The target is the Holliday junction branch migration complex subunit RuvA, from Alphaproteobacteria.

Target sequence: MIAQLSGRLVSADLTNLILDVQGVGYLIHATGRTLAQIGQPGDMVTLVTELLVREDSLTLYGFKDTAEQAAFRMLQTVQGVGAKAALSILTTLPADELSQAILAGDKAMVSRADGIGPKLAQRIINELAHKLPASLNTGPAPFDLASAGGLEGCG

Starting nanobody, numbered sequentially along the chain: QVQLQESGGGSVQAGGSLKLSCAASGRTSNLFFIGWFRQAPGQDREFVATILRAGITAYADSVKGRFTISRDNAKNTGYLQMNSLKPEDTAVYYCAAGQGPVTVPLRKDWYWGQGTQVTVSS

Structure prediction before any mutation:
Amino acid sequence: MIAQLSGRLVSADLTNLILDVQGVGYLIHATGRTLAQIGQPGDMVTLVTELLVREDSLTLYGFKDTAEQAAFRMLQTVQGVGAKAALSILTTLPADELSQAILAGDKAMVSRADGIGPKLAQRIINELAHKLPASLNTGPAPFDLASAGGLEGCG
Amino acid sequence: QVQLQESGGGSVQAGGSLKLSCAASGRTSNLFFIGWFRQAPGQDREFVATILRAGITAYADSVKGRFTISRDNAKNTGYLQMNSLKPEDTAVYYCAAGQGPVTVPLRKDWYWGQGTQVTVSS
């Protein structure tokens, strides 16, 4: 089941937006790329959403599509990559370009993201190179019933 | 000024089920979320599940696939269906709720129930 939220755009800045959903303002964190393309105040917007809960906070993340969400989740499987770092990487590289950088071993491309140094960029490449066919599918889908992307609460 | 009353706790054998309820009263308009936390003896309180007014849910990894959170906005009541219970689920379960949007993320602004005991015997 894909969790999503639809509402009227109230405002957007460089790191988040506010969506009016039935009279309630939702603060949603998103990639800079998604925020740049989000539209104008008053537009109806639909985002794929993920809710992350910590002991002292509820944080809602929004994505333009399920591919961006899948990349966000996959990046966080790497030690040292949290939600902030994952958004930073996806602000710099859309999911398909991130795939290409990982497959090419292009550490410099990954380290363009704010907060991503050379050591962390290399770790991202090393740990994710074997996961790409299962998560980010960039060509004709291979047959694999077990690898279909799924959306279940926060991952 | 919201009061939360939990019910439905008790003792069950491993593999059993319980359903917890959290009834909100007072100034309950616009409760943004209803959620559950739990605390086992000698441990910090940990997140279990939450549901936003719009129906968005999140679960702790330890309960995912076994627990289901729901809410009835008209009754201002949240529910936690707990299936396939394990001895490690034994804890006091606390309901939490908040009226603030996610733009005020500190749990100090949350309302808490008194807790209900859940005990799972092996």
């Amino acid at each position: 089941m894909i969790a999503q939220l639809s509402g009227r755009l109230v405002s957007a800045d460089l790191t988040n937006l506010i969506l009016d959903v039935q009279g309630v303002g939702y603060l949603i964190h998103a990639t800079g790329r998604t925020l740049a393309q989000i539209g104008q105040p008053g537009d109806m917007v639909t985002l794929v959403t993920e809710l992350l809960v910590r002991e002292d906070s509820l944080t809602l993340y929004g994505f333009k599509d399920t591919a961006e969400q899948a990349a966000f989740r996959m990046l966080q499987t790497v030690q040292g990559v949290g939600a902030k770092a994952a958004l930073s990487i996806l602000t710099t590289l859309p999911a398909d370009e991130l795939s290409q950088a990982i497959l090419a071993g292009d550490k410099a491309m990954v380290s363009r993201a704010d907060g991503i140094g050379p050591k962390l960029a290399q770790r991202i490449i090393n740990e994710l190179a074997h996961k790409l066919p299962a998560s980010l599918n960039t060509g004709p889908a291979p047959f694999d019933l077990a690898s279909a992307g799924g959306l279940e609460g926060c991952g | 000024q919201v009061q939360l009353q939990e019910s439905g706790g008790g003792s069950v054998q491993a593999g059993g089920s319980l359903k917890l309820s959290c009834a909100a009263s007072g100034r309950t308009s616009n409760l943004f979320f209803i959620g559950w936390f739990r605390q086992a003896p000698g441990q910090d309180r940990e997140f279990v599940a939450t549901i936003l007014r719009a129906g968005i849910t999140a679960y702790a990894d330890s309960v995912k696939g076994r627990f289901t959170i729901s809410r009835d906005n008209a009754k201002n009541t949240g529910y936690l269906q707990m299936n396939s219970l394990k001895p490690e689920d034994t804890a006091v379960y606390y309901c939490a709720a908040g009226q603030g949007p996610v733009t005020v993320p500190l749990r100090k602004d949350w309302y808490w129930g008194q807790g209900t005991q859940v005990t799972v015997s092996s």

All structures and binding outcomes here come from computer prediction, not from measurement.

The first step is P101Y in the nanobody's CDR3. The starting design has no reliable placement on RuvA, so the proline has no contacts to assign. Computed binding stays about level, and the edit is not kept. The tyrosine lies against target I18, but that contact apparently adds little.

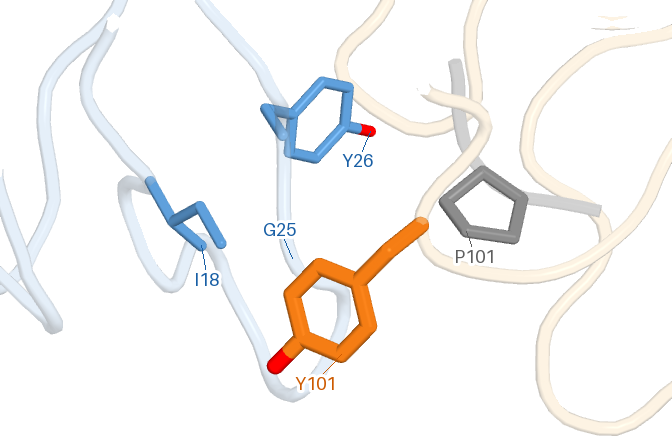
P101Y near target I18, G25 and Y26, with the old side chain in gray, the new one in orange and target residues in blue. Here and below, any dashes link polar atoms that lie close in one sampled model; the text goes by what most predictions agree on, which may be fewer bonds.

The next step pairs P101Y with T50L in CDR2, again on the unplaced starting design. Computed binding goes up, and this becomes the current lead. Binder L50 nestles against target V53 and L58, while binder Y101 only grazes target V24, G25 and Y26. Since P101Y alone made no difference, the leucine probably drives the gain by covering a hydrophobic patch, though it may need the tyrosine's help.

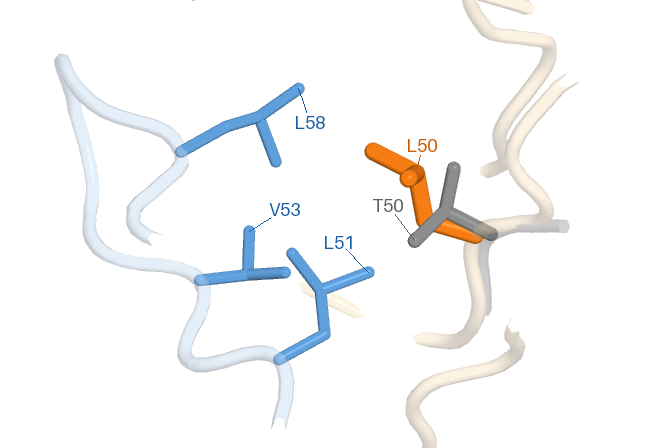
T50L with target L51, V53 and L58.

I56L, Y101V and R107S come together. Binder I56 in CDR2 rests on target L5, L51 and L60, binder Y101 has its light contacts, and binder R107 in CDR3 lies against target E55 and hydrogen-bonds to its backbone. The variant is a poorer predicted binder and is dropped. It has no dependable docking position. Losing the arginine's hydrogen bond or reshaping residue 56 could be responsible, but the edits cannot be separated.

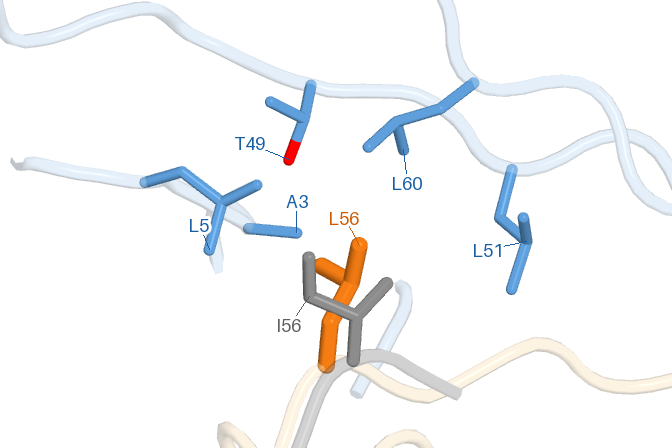
I56L with target A3, L5, T49, L51 and L60.

Next are F32T, L50R and Y101A. In the current lead, CDR1 residue F32 sits against target V24 and Y26, binder L50 covers target V53 and L58, and binder Y101 brushes target residues 24 to 26. Computed binding goes down sharply, and no reliable placement remains. Removing two aromatic rings while putting a charge on a hydrophobic patch offers several plausible causes.

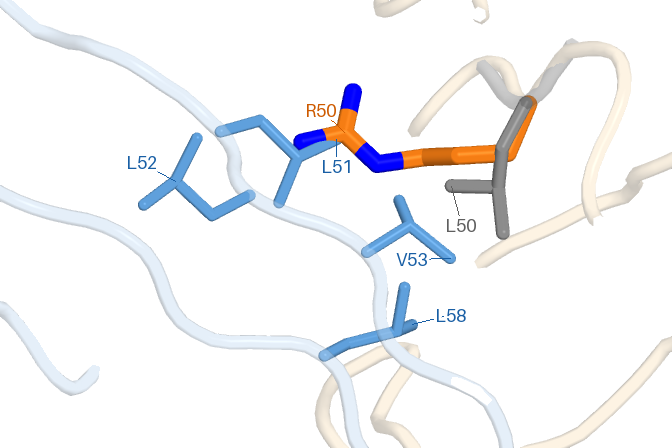
L50R laid onto the earlier design's pose, with target L51, L52, V53 and L58.

Another step combines F32H, A58F and V104I. Binder F32 contacts target V24 and Y26, binder A58 in CDR2 meets target L51, and binder V104 in CDR3 just reaches target L58. The set is predicted to be very damaging, with the nanobody's position left uncertain. Histidine may be too polar for its neighbors, or phenylalanine too large for an alanine's space.

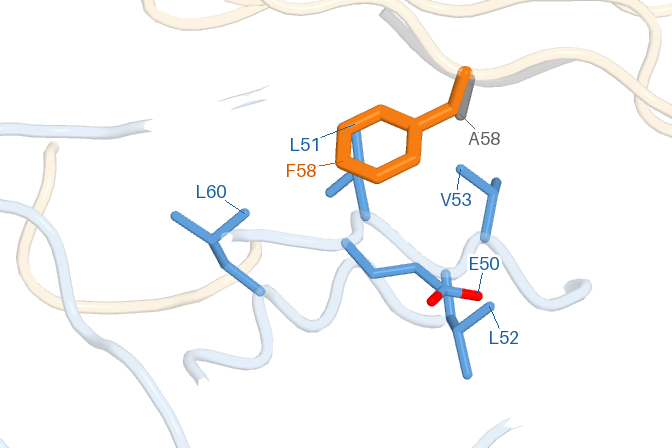
A58F laid onto the earlier design's pose, with target E50, L51, L52, V53 and L60.

A54R and R107I each alter a residue that makes a hydrogen bond. Binder A54 in CDR2 lies against target Y26 and bonds to it through its own backbone, while binder R107 bonds to the backbone of target E55. Together they are predicted to weaken binding greatly, and the complex is no longer placed reliably. Arginine may crowd the close approach to target Y26, and isoleucine has no side-chain hydrogen-bond donor.

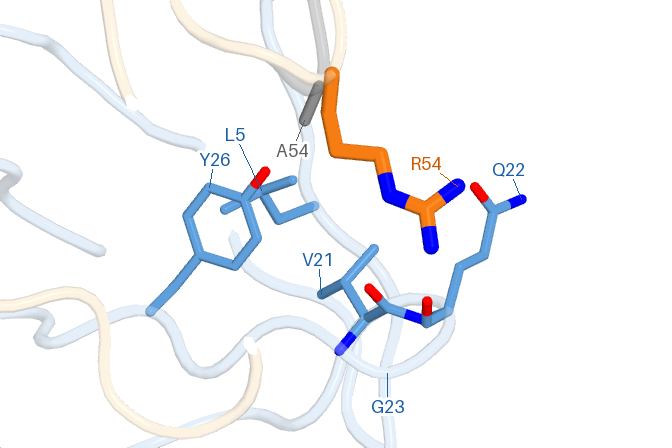
A54R laid onto the earlier design's pose, with target L5, V21, Q22, G23 and Y26.

L52V, T57I and A58V all fall in CDR2 around target L51, which binder L52 and A58 press against and binder T57 touches lightly. Computed binding goes down, so the current lead stands. No clear docking position emerges. Valine and isoleucine branch close to the backbone, so these replacements may fit poorly despite being hydrophobic.

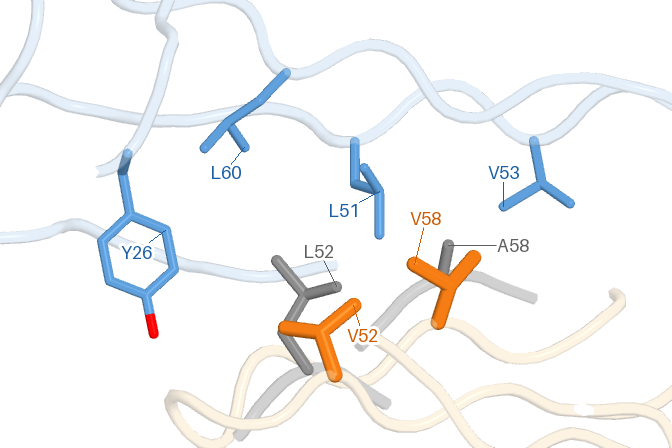
A58V and L52V with target Y26, L51, V53 and L60.

L106V shortens a CDR3 residue that only skims target D56. The edit is predicted to be tolerated, with no real gain, and is not kept. Valine makes the same faint contact, and binder R53 now leans on target V24. Position 106 seems peripheral to the interface.

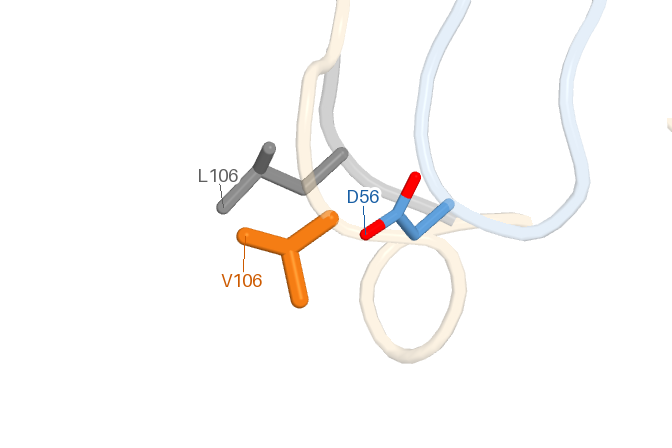
L106V with target D56.

R53S replaces a CDR2 arginine that is in light contact with target V24 and Y26. It is predicted to strengthen binding and joins the current lead. Binder S53 hydrogen-bonds to target Y26 through both its backbone and its side chain. Binder L52 gains contact with target Y26 and binder L50 with target L51, while binder I56 and R107 lose their packing with target L60 and E55, respectively. A small polar residue probably lets the loop settle closer than a long, flexible one does.

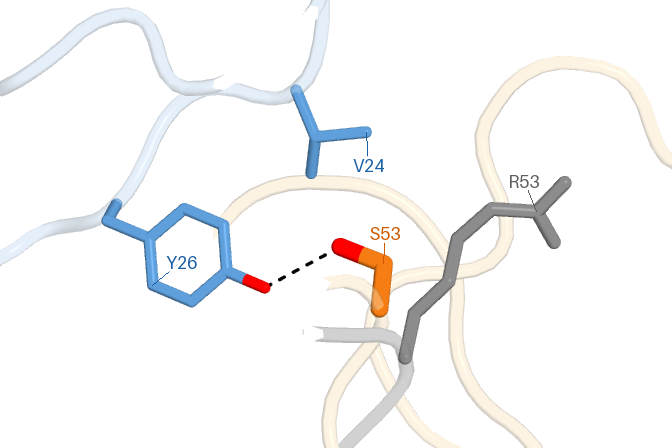
R53S with target V24 and Y26.

Then come F32L, P105K and R107K. Binder F32 lies against target V24 and Y26, while at target D56, binder P105 makes slight contact and binder R107 fuller contact. This is a far better predicted binder, and all three edits carry forward. Binder L32 keeps the same partners, K105 grazes target D56 and S57, and K107 stays against target D56. Elsewhere, binder N30 gains a hydrogen bond to the backbone of target G25, binder F37 meets target E55, and binder L50 leaves target L51. Leucine may fit more snugly, and the extra positive charge may suit the acidic target loop, but no single edit can be credited.

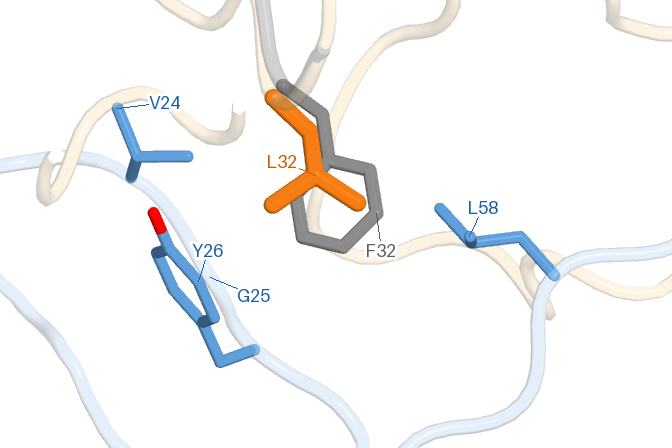
F32L with target V24, G25, Y26 and L58.

I56R changes the isoleucine that now rests on target L51. Computed binding goes down steeply, and the edit is discarded. The variant cannot be placed reliably. As this is a lone edit, position 56 clearly matters to the prediction, most likely because a long, charged side chain is a poor partner for the target's leucine.

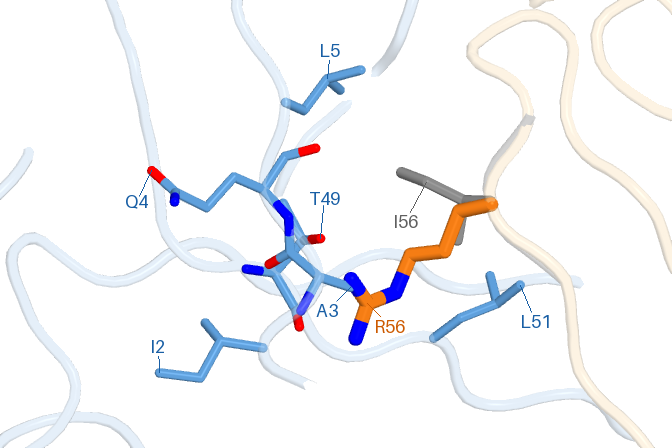
I56R laid onto the earlier design's pose, with target I2, A3, Q4, L5, T49 and L51.

W110F shrinks the CDR3 ring that lies against target D56 and S57. Computed binding is essentially unchanged, so the tryptophan stays. Phenylalanine touches target E55, D56 and S57 only lightly, and binder T103 loses contact with target L27. Close packing by the larger ring seems dispensable here.

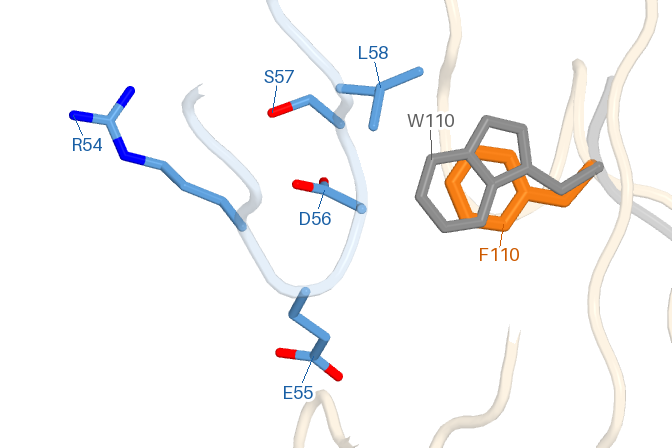
W110F with target R54, E55, D56, S57 and L58.

V102Y alters a CDR3 valine with no consistent target contact. The edit is predicted to boost binding and enters the current lead. The tyrosine lies over target G25 and hydrogen-bonds to the backbone of target G23. Binder Y101 trades its packing on target G25 for target L27, binder V104 gains target I18, and binder T103 loses target L27. Glycines leave backbone exposed, which probably suits a flat ring with a hydroxyl at its tip.

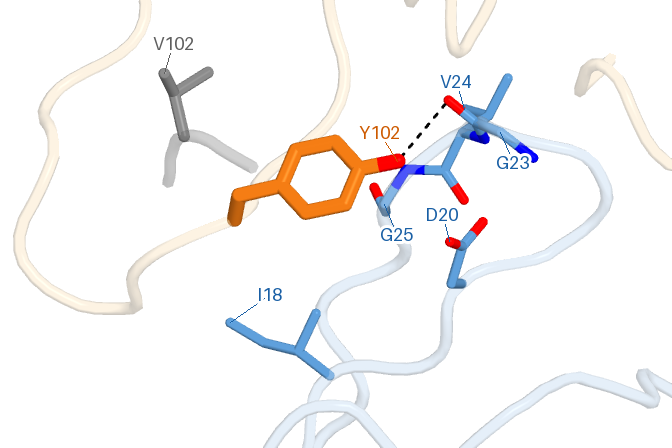
V102Y, with the old binder laid onto the new pose, near target I18, D20, G23, V24 and G25.

F33M, I56Y and Y101H are tried together. Binder F33 in CDR1 grazes target L58, binder I56 contacts target L51, and binder Y101 lies against target L27 while forming a backbone-to-backbone hydrogen bond with target G25. The combination is predicted to diminish binding and is set aside. Methionine makes fuller contact with target L58, and histidine keeps both interactions of Y101. Binder Y56 bonds to the backbone of target Q4 but no longer covers target L51. That lost hydrophobic contact is a plausible cause, consistent with I56R, though it is not isolated here.

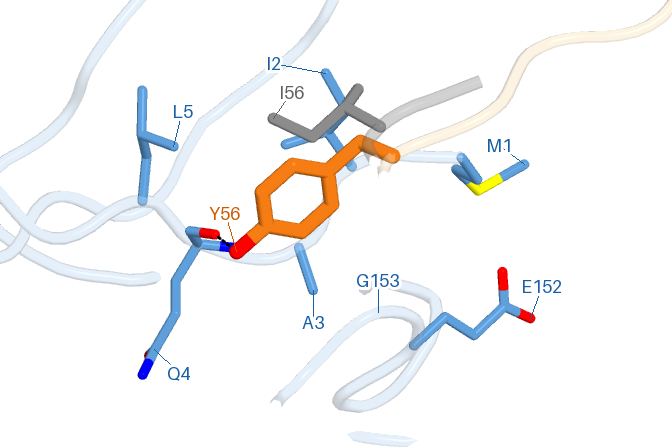
I56Y with target M1, I2, A3, Q4, L5, E152 and G153.

A58W and V104Y enlarge two small residues. Binder A58 now just brushes target L51 and V53, and binder V104 sits on target I18 and L27. The result is a poorer predicted binder, and neither edit is kept. Binder W58 contacts target M1, L51 and V53. Binder Y104 hydrogen-bonds to the side chain of target S11 and the backbone of target S11, A12 and D13, keeping target I18 but leaving target L27. Meanwhile, binder L52 and I56 both lose target L51. The bulky rings seem to win new contacts by displacing more valuable ones.

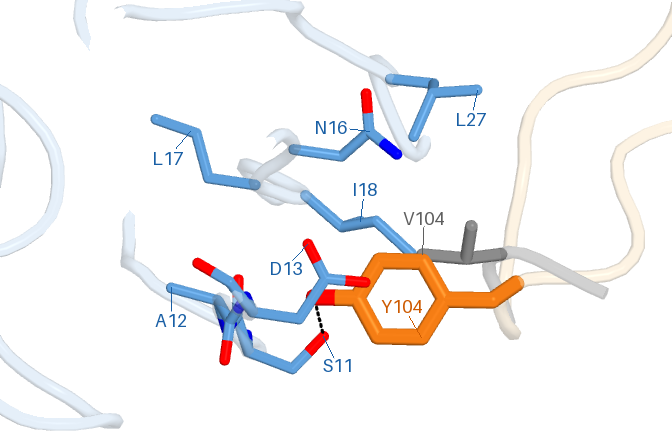
V104Y with target S11, A12, D13, N16, L17, I18 and L27.

L50F swaps the leucine on target V53 and L58 for an aromatic residue. Computed binding goes down, and leucine is retained. Phenylalanine touches the same residues, so the contacts do not explain the drop. Its rigid ring may simply fit less well.

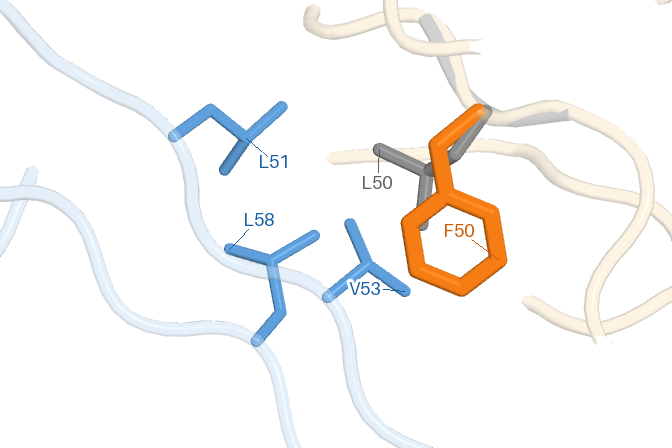
L50F with target L51, V53 and L58.

The best design overall carries F32L, T50L, R53S, P101Y, V102Y, P105K and R107K. It is a far better predicted binder than the start, with a confidently modelled interface.

Final sequence: QVQLQESGGGSVQAGGSLKLSCAASGRTSNLLFIGWFRQAPGQDREFVALILSAGITAYADSVKGRFTISRDNAKNTGYLQMNSLKPEDTAVYYCAAGQGYYTVKLKKDWYWGQGTQVTVSS

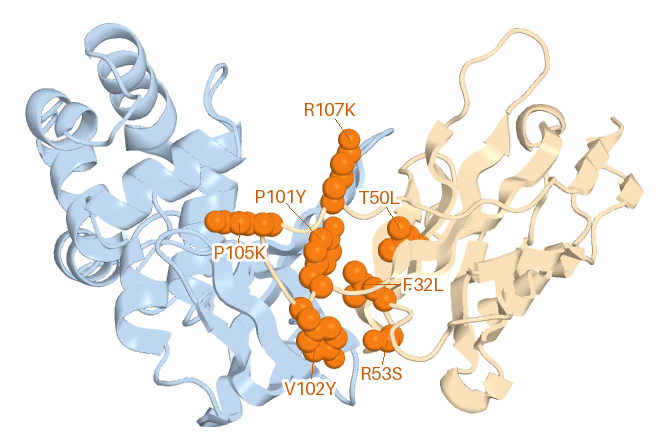
The whole final complex, with the target in pale blue, the binder in pale orange and side chains that differ from the start as orange spheres.

The predictions favor a binder that covers the hydrophobic side chains on RuvA's strands with closely matched nonpolar residues. Binder L50 suits target V53 and L58, with framework F47 also on target V53. Binder L52 and I56 cover target L51, binder L32 meets target V24 and Y26, and binder Y101 and V104 share target L27, with V104 also on target I18.

Along target G23 to Y26, the predictions favor close hydrogen bonding. A small polar residue at binder 53 and the backbone of binder A54 engage target Y26, binder N30 and Y101 bond to target G25, and a tyrosine at binder 102 reaches target G23. Lysines at binder 105 and 107 suit the design near target D56, although their individual value is untested, while binder 106 and 110 accept conservative changes.

The clearest things to avoid are arginine at binder 56 and phenylalanine at binder 50. Polar residues at binder 32 and larger ones at 54, 58 or 104 also accompany weaker predicted binding, but only in combination with other edits. Extra contacts do not appear worth having when they cost the packing on target L51.